A nanobody against a Cellvibrionaceae nuclear transport factor 2 family protein

The starting design is a 122-residue nanobody that lies across the N-terminal helices of its target, a nuclear transport factor 2 family protein from Cellvibrionaceae, and reaches a neighbouring strand with CDR3. All structures here are predicted, and every ranking is computed from them rather than measured.

Target sequence: MTPQALVELVTSFYHLFESGNAEAAADLLSEDIEWHNPMPEQIPFGGEYRGRAAVIAYWTELMAALEMGPMEVDQMVAQDDTVVVVGRESSTARSTGKEYQIHWVHLYKITDGKIVYVREYNHTAAMLQAFV

Starting design: QVQLQESGGGLVQAGGSLRLSCAAAGRSISDYLMGWFRQAPGKEREFVGTMFASRPKTYYADSVKGRFIISRDNAKNTVYLQMNSLKPEDTAVYYCAAIDLEEVRGFLFDYWGQGTQVTVSS

Folding the sequences together gives this model.
Amino acid sequence: MTPQALVELVTSFYHLFESGNAEAAADLLSEDIEWHNPMPEQIPFGGEYRGRAAVIAYWTELMAALEMGPMEVDQMVAQDDTVVVVGRESSTARSTGKEYQIHWVHLYKITDGKIVYVREYNHTAAMLQAFV
Amino acid sequence: QVQLQESGGGLVQAGGSLRLSCAAAGRSISDYLMGWFRQAPGKEREFVGTMFASRPKTYYADSVKGRFIISRDNAKNTVYLQMNSLKPEDTAVYYCAAIDLEEVRGFLFDYWGQGTQVTVSS
């Protein structure tokens, strides 16, 4: 895939996710998707997920825990099978009503027009303060 | 950067069809993720569907699947929305919209047309 096709795939994925079209967003994932979002124990979501069903369940837990603000993108880099997105968000923990603001990095691996691997790199210390 | 203009709206009876056009100027639609949205009176703007520039892939809201078809003509720099089996619930202002794939700033659509009214009578 060209770099622009990789950017389009990831951009469409985020849009479908943010607009609440979870089934359509999941169609862009491989059936064997690996999704990683390491989090401290006090945050009620995160960890390692394998397969579409597990990832959809993770998204459900995420939405139950957070009132998410829209994502802003600072940079996207696409090369070979990889897309790296550098962005920002402001979200509110529903359990406490506390807001956090973070910069994040998401790494995507793409094979045959499907996302096969995702790793999130979040400012977990900043997020943790909203959950305590 | 890109300027979008919808056309083809109007009054149609339930069960009828309409074809909307979205003409783009300024830059090629091949550089954008293109989408269709609609807003009924007193309701929030809602997603209708998107179409990839790089491959023949489309996504639709459940409410329009099987009835609406997005297509494109890159030579005319135009995206279309074929609306079939129209229902009174499809009454709305229809917007075409775009995300610039060369400068992604977020995942809400940034560029919008002015909209075209579709009214479906019972």

Numbering is sequential along each chain and follows no antibody scheme. In the binder's CDR2, F52 rests on target E8, L9, S12 and L28, A53 and S54 hydrogen-bond to target E8, and K57 and Y59 engage target D27. In CDR3, F107 sits between the target's first helix and its M71 and V73, while R105 pairs backbone to backbone with that same V73. The framework also takes part, with F37 against target H15 and F47 against target L16 and N21. Each design below makes its substitutions in the best design so far.

Design 1. I99->V and V104->L, both in CDR3, together rank far lower than the starting design. Both original side chains touch target T11, and V104 also meets target V73 and M76. The variant has no reliable pose, so its contacts are unknown. The result suggests that shape matters here as well as hydrophobicity, though either substitution could be responsible.

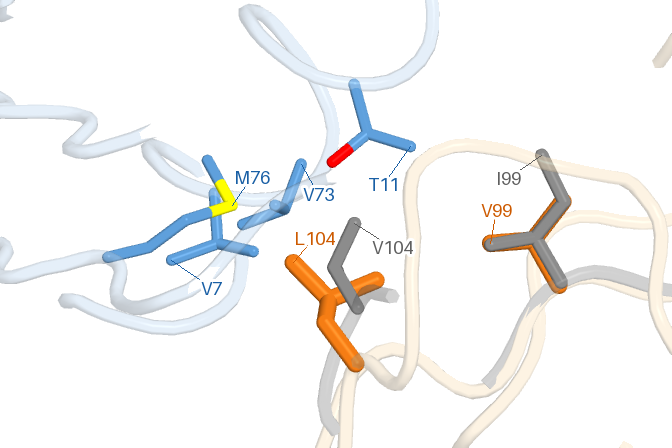
I99->V and V104->L laid onto the earlier pose near target V7, T11, V73 and M76, with old side chains gray, new ones orange and target residues blue. These views use one predicted model apiece and draw its polar contacts as dashes; the text goes by what most predictions agree on, which may be fewer bonds.

Design 2. With Y59->R in CDR2, the design ranks far lower. The tyrosine lies against target L16, A24, D27 and L28 and hydrogen-bonds to D27. Arginine could in principle pair with that aspartate, but the prediction finds no convincing placement for the binder. A flexible, charged chain is probably a poor cover for this largely nonpolar patch.

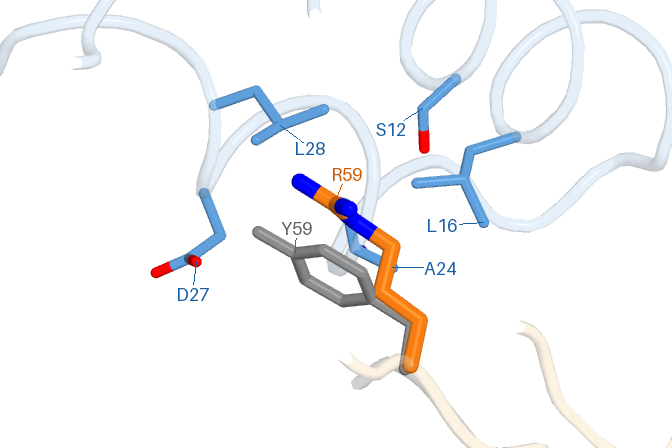
Y59->R laid onto the earlier pose, beside target L16, A24, D27 and L28.

Design 3. G106->S in CDR3 ranks higher and is carried forward. Serine, like glycine, only grazes target M71 and V73. Elsewhere, binder L101 loses contact with target T11, and binder V104 with target V73. The contacts do not explain the gain, although replacing glycine may make the loop less flexible.

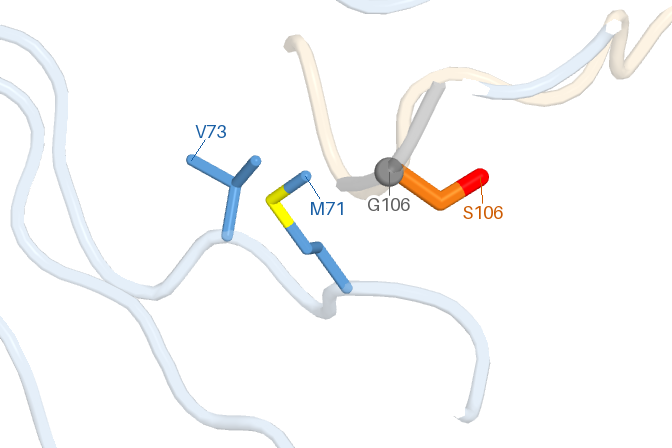
G106->S beside target M71 and V73.

Design 4. S106->T ranks lower than the serine design. Contact with target M71 and V73 stays marginal, and binder F37 comes away from target H15. Threonine's branched side chain may suit the loop's conformation less well, and serine stays.

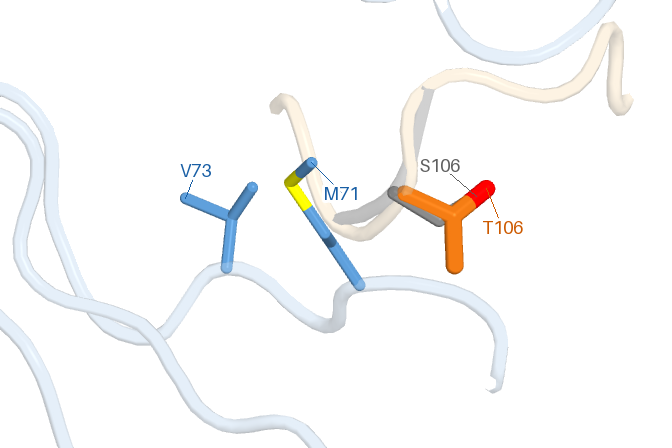
S106->T beside target M71 and V73.

Design 5. Combining Y32->F in CDR1 with E102->L in CDR3 gives a design that ranks higher, and both are kept. Before and after, position 32 only brushes target E8, and position 102 target Q4. The backbone of binder S30 gains a hydrogen bond to target Q4. That bond may help, as may removing a negative charge near an acidic helix, but the effects of the substitutions cannot be separated.

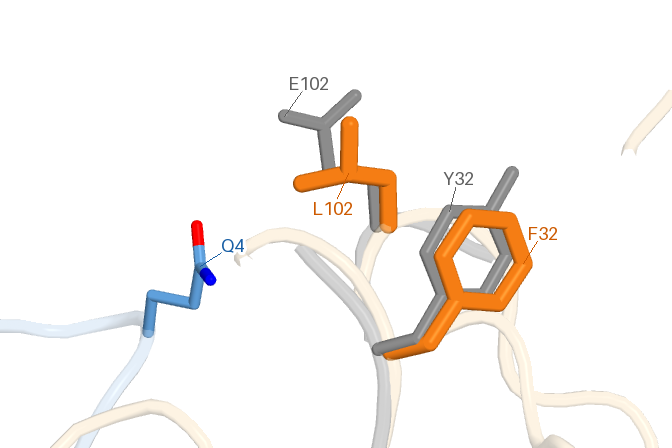
Y32->F and E102->L, with target Q4.

Design 6. K57->Y in CDR2 ranks lower than the best design so far. The lysine's salt bridge to target D27 gives way to tyrosine contact with target L28, and binder Y59 loses its own hydrogen bond to D27. The added packing apparently does not repay the loss of these polar partners for the aspartate.

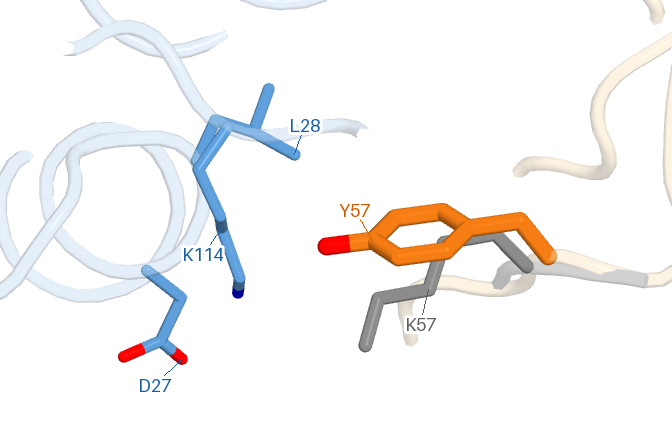
K57->Y near target D27, L28 and K114.

Design 7. After R55->K in CDR2, the design ranks far lower. Arginine rests against target G113, in a loop, and hydrogen-bonds to its backbone, whereas the shorter lysine hardly reaches it. Binder F52 also loses target L28, and binder V104 loses target T11. Keeping the positive charge is evidently not enough, although these losses need not be what causes the drop.

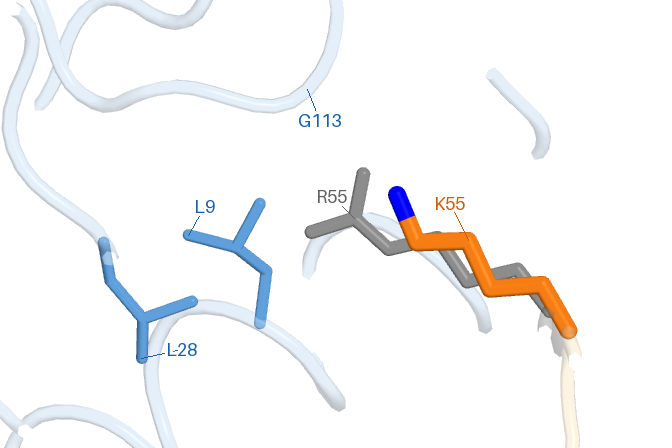
R55->K near target L9, L28 and G113.

Design 8. R55->A with F107->L ranks far lower. Alanine makes no lasting contact with the target, and the salt bridge from binder K57 to target D27 disappears. Leucine keeps the phenylalanine's contacts with target Y14, M71 and V73, but loses both the packing against target T11 and the backbone hydrogen bond to target H15. With CDR2 and CDR3 changed together, this design alone cannot apportion the cost.

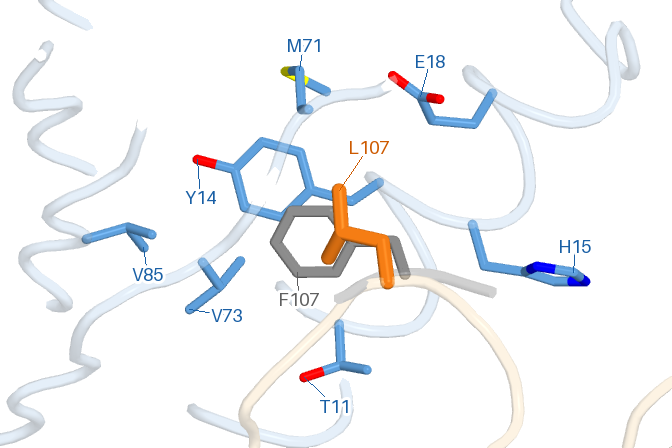
F107->L among target T11, Y14, H15, M71 and V73.

Design 9. F107->M also ranks far lower. Phenylalanine bridges target T11 and Y14 on the helix and target M71 and V73 across from them. With methionine, the binder cannot be placed with confidence. A flexible hydrophobic chain seems unable to stand in for the flat, rigid ring.

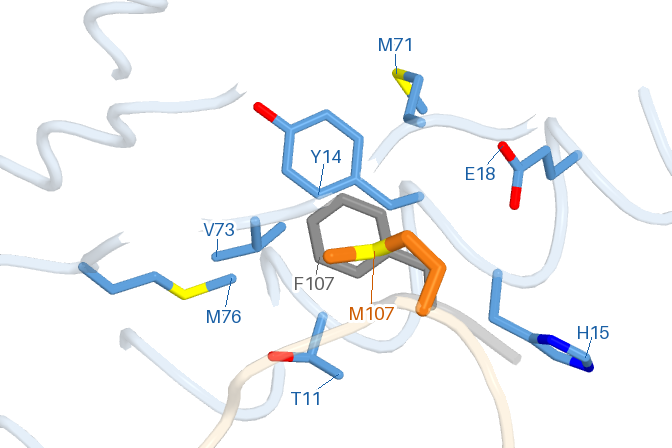
F107->M with target T11, Y14, H15, M71 and V73.

Design 10. On its own, F107->L ranks far lower. Leucine again touches target Y14, M71 and V73 while giving up T11 and the backbone hydrogen bond to H15, and binder V104 regains target V73. This substitution is therefore enough for a large drop without R55->A, probably because leucine cannot fill the groove as the ring does.

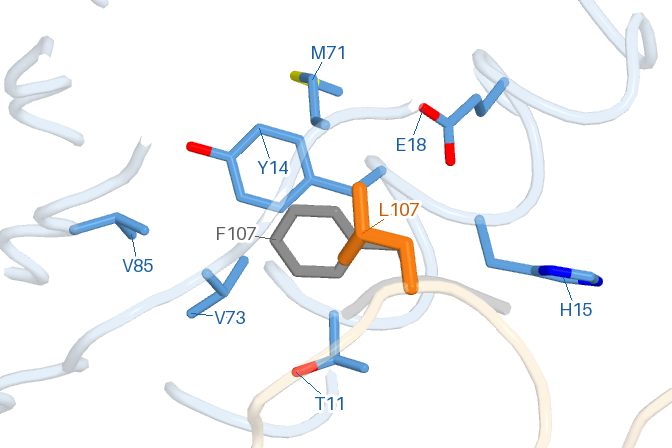
F107->L alone, among target T11, Y14, H15, M71 and V73.

Design 11. R55->Y ranks higher and becomes part of the best design so far. Tyrosine gives up the hydrogen bond to target G113 and only skims target M1, L9 and G113. Binder F52 loses target L28 and binder V104 loses target T11, just as with lysine, so those losses cannot by themselves explain design 7. An uncharged ring may suit this fairly nonpolar edge, but the contacts offer no clear reason for the gain.

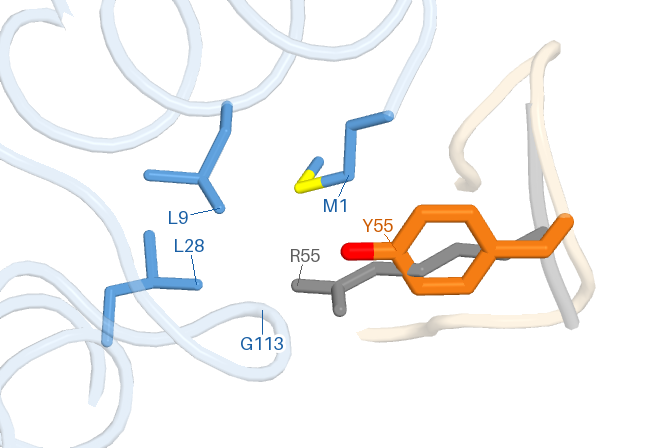
R55->Y near target M1, L9, L28 and G113.

Design 12. The design with F52->S in CDR2 ranks far lower. Phenylalanine covers target E8, L9 and S12, while serine makes only slight contact with E8. Binder K57 and Y59 lose their polar bonds to target D27, and binder L101 loses target Q4, although binder Y55 settles against target M1. The ring appears both to cover the helix and to hold its neighbours in position.

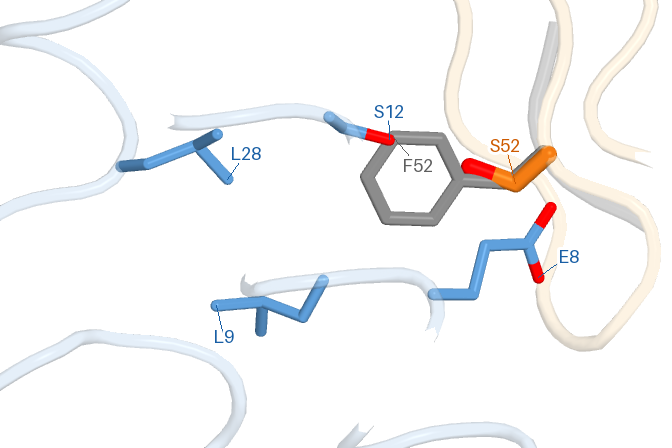
F52->S facing target E8, L9, S12 and L28.

Design 13. F107->Y ranks far lower. Tyrosine still meets target Y14 and M71 and now lies against H15 and E18, but loses T11, V73 and the backbone hydrogen bond to H15. The added hydroxyl probably displaces the ring from its nonpolar seat, so being aromatic is not sufficient here.

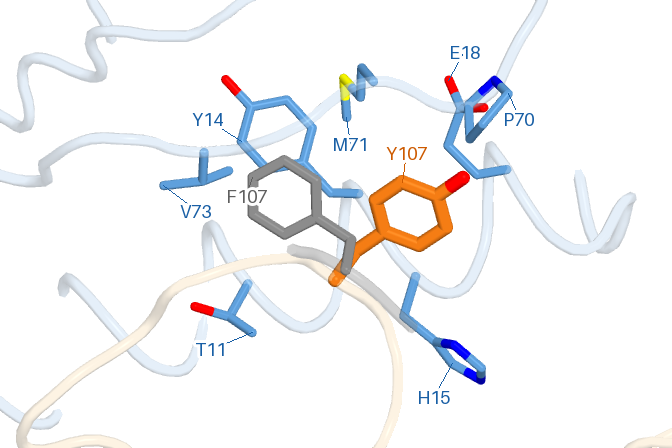
F107->Y among target T11, Y14, H15, E18, M71 and V73.

Design 14. With S54->Q in CDR2, the design ranks lower. Glutamine keeps the contact with target A5 and the backbone hydrogen bond to target E8, and adds packing against Q4 and E8, but serine's side-chain bond to E8 is gone. Binder F52 shifts from target L9 to L28, binder Y55 and V104 gain target M1 and T11 respectively, and binder L101 loses target Q4. A short, well-placed hydroxyl seems worth more than the extra packing.

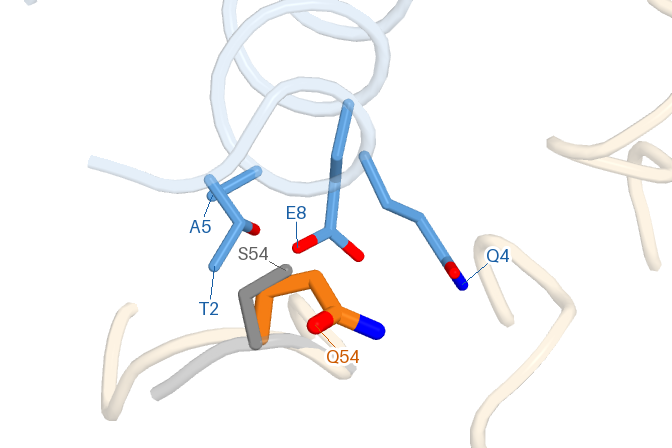
S54->Q beside target T2, Q4, A5 and E8.

Design 15. Together, Y59->W and R105->V rank far lower. Tryptophan keeps target L16, A24 and L28 and a hydrogen bond to D27, though it no longer lies against that aspartate. Valine preserves the backbone pairing with target V73. In the framework, F37 loses target H15 and F47 loses target L16. The larger ring may be pushing the framework away, but neither substitution is tested alone.

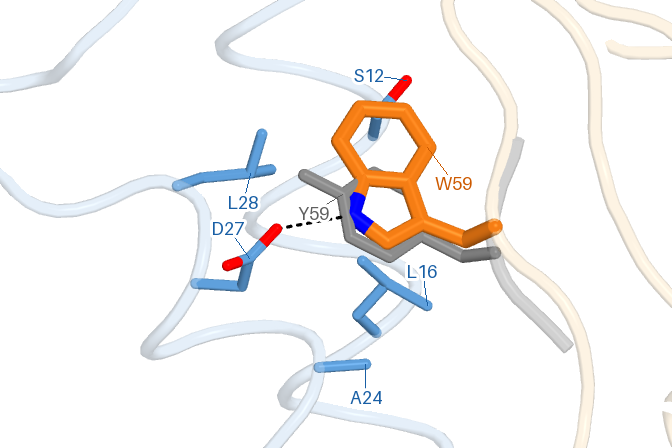
Y59->W over target L16, A24, D27 and L28.

Design 16. A53->I in CDR2 with L101->F in CDR3 ranks far lower. Position 53 keeps its backbone hydrogen bond to target E8. Position 101 stays on E8 but trades target Q4 for V7, and binder Y55 gains contact with target G113. These modest changes do not account for so large a drop, though extra bulk at either position may crowd the helix.

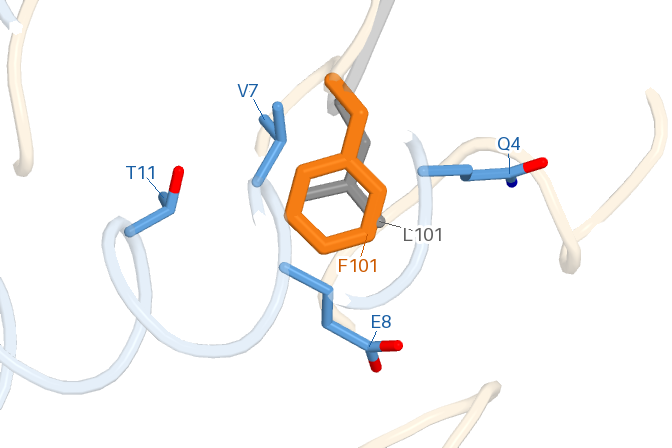
L101->F beside target Q4, V7, E8 and T11.

Design 17. The design carrying L101->E and V104->A ranks far lower. Leucine rests on target Q4 and E8, and valine on target V73 and M76, whereas the variant has no dependable pose. Glutamate may be repelled by target E8, and alanine may leave the hydrophobic strand uncovered. Either or both could explain the result.

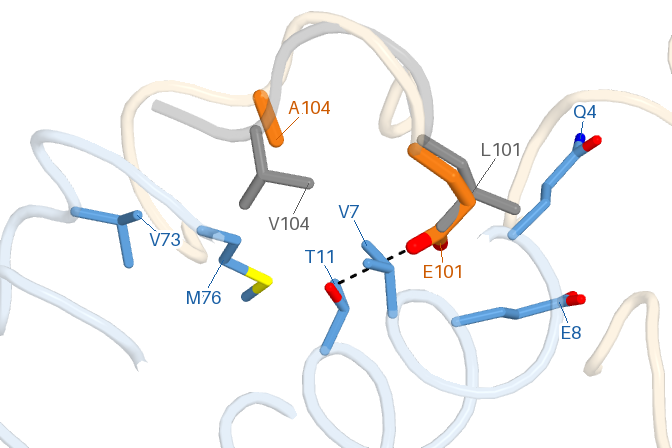
L101->E and V104->A with target Q4, E8, V73 and M76.

The best design overall is design 11, which carries Y32->F, R55->Y, E102->L and G106->S. It ranks far higher than the starting design, and its interface is predicted with confidence.

Final design: QVQLQESGGGLVQAGGSLRLSCAAAGRSISDFLMGWFRQAPGKEREFVGTMFASYPKTYYADSVKGRFIISRDNAKNTVYLQMNSLKPEDTAVYYCAAIDLLEVRSFLFDYWGQGTQVTVSS

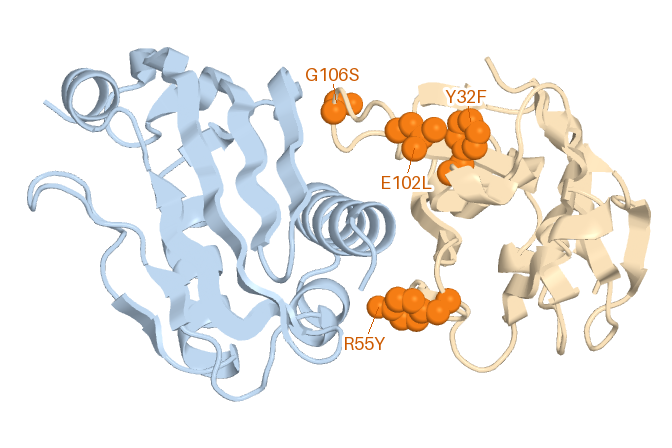
The whole final complex, with the target pale blue, the binder pale orange and the side chains that differ from the start as orange spheres.

The predictions favor a binder that keeps its aromatic core and changes at the edges. The gains come at positions that end up only lightly touching the target: serine at 106, tyrosine at 55, and F32 with L102 as a pair. The interface itself rests on phenylalanine at 107 between target T11, Y14, M71 and V73, phenylalanine at 52 on the first helix, and tyrosine at 59 over target L16, A24 and L28. The target's acidic residues are best served by specific partners, with serine at 54 for E8, and lysine at 57 alongside Y59 for D27. Medium-sized aliphatic side chains at binder 99, 101 and 104 look worth keeping, although they are only changed in paired substitutions.

For predicted binding, the substitutions to avoid are leucine, methionine or tyrosine at 107, serine at 52, arginine at 59 and lysine at 55. Tyrosine at 57, glutamine at 54 and threonine at 106 carry smaller penalties. Even chemically similar replacements can cost a great deal, so the modelled surface appears to want a close match in shape as well as in chemistry.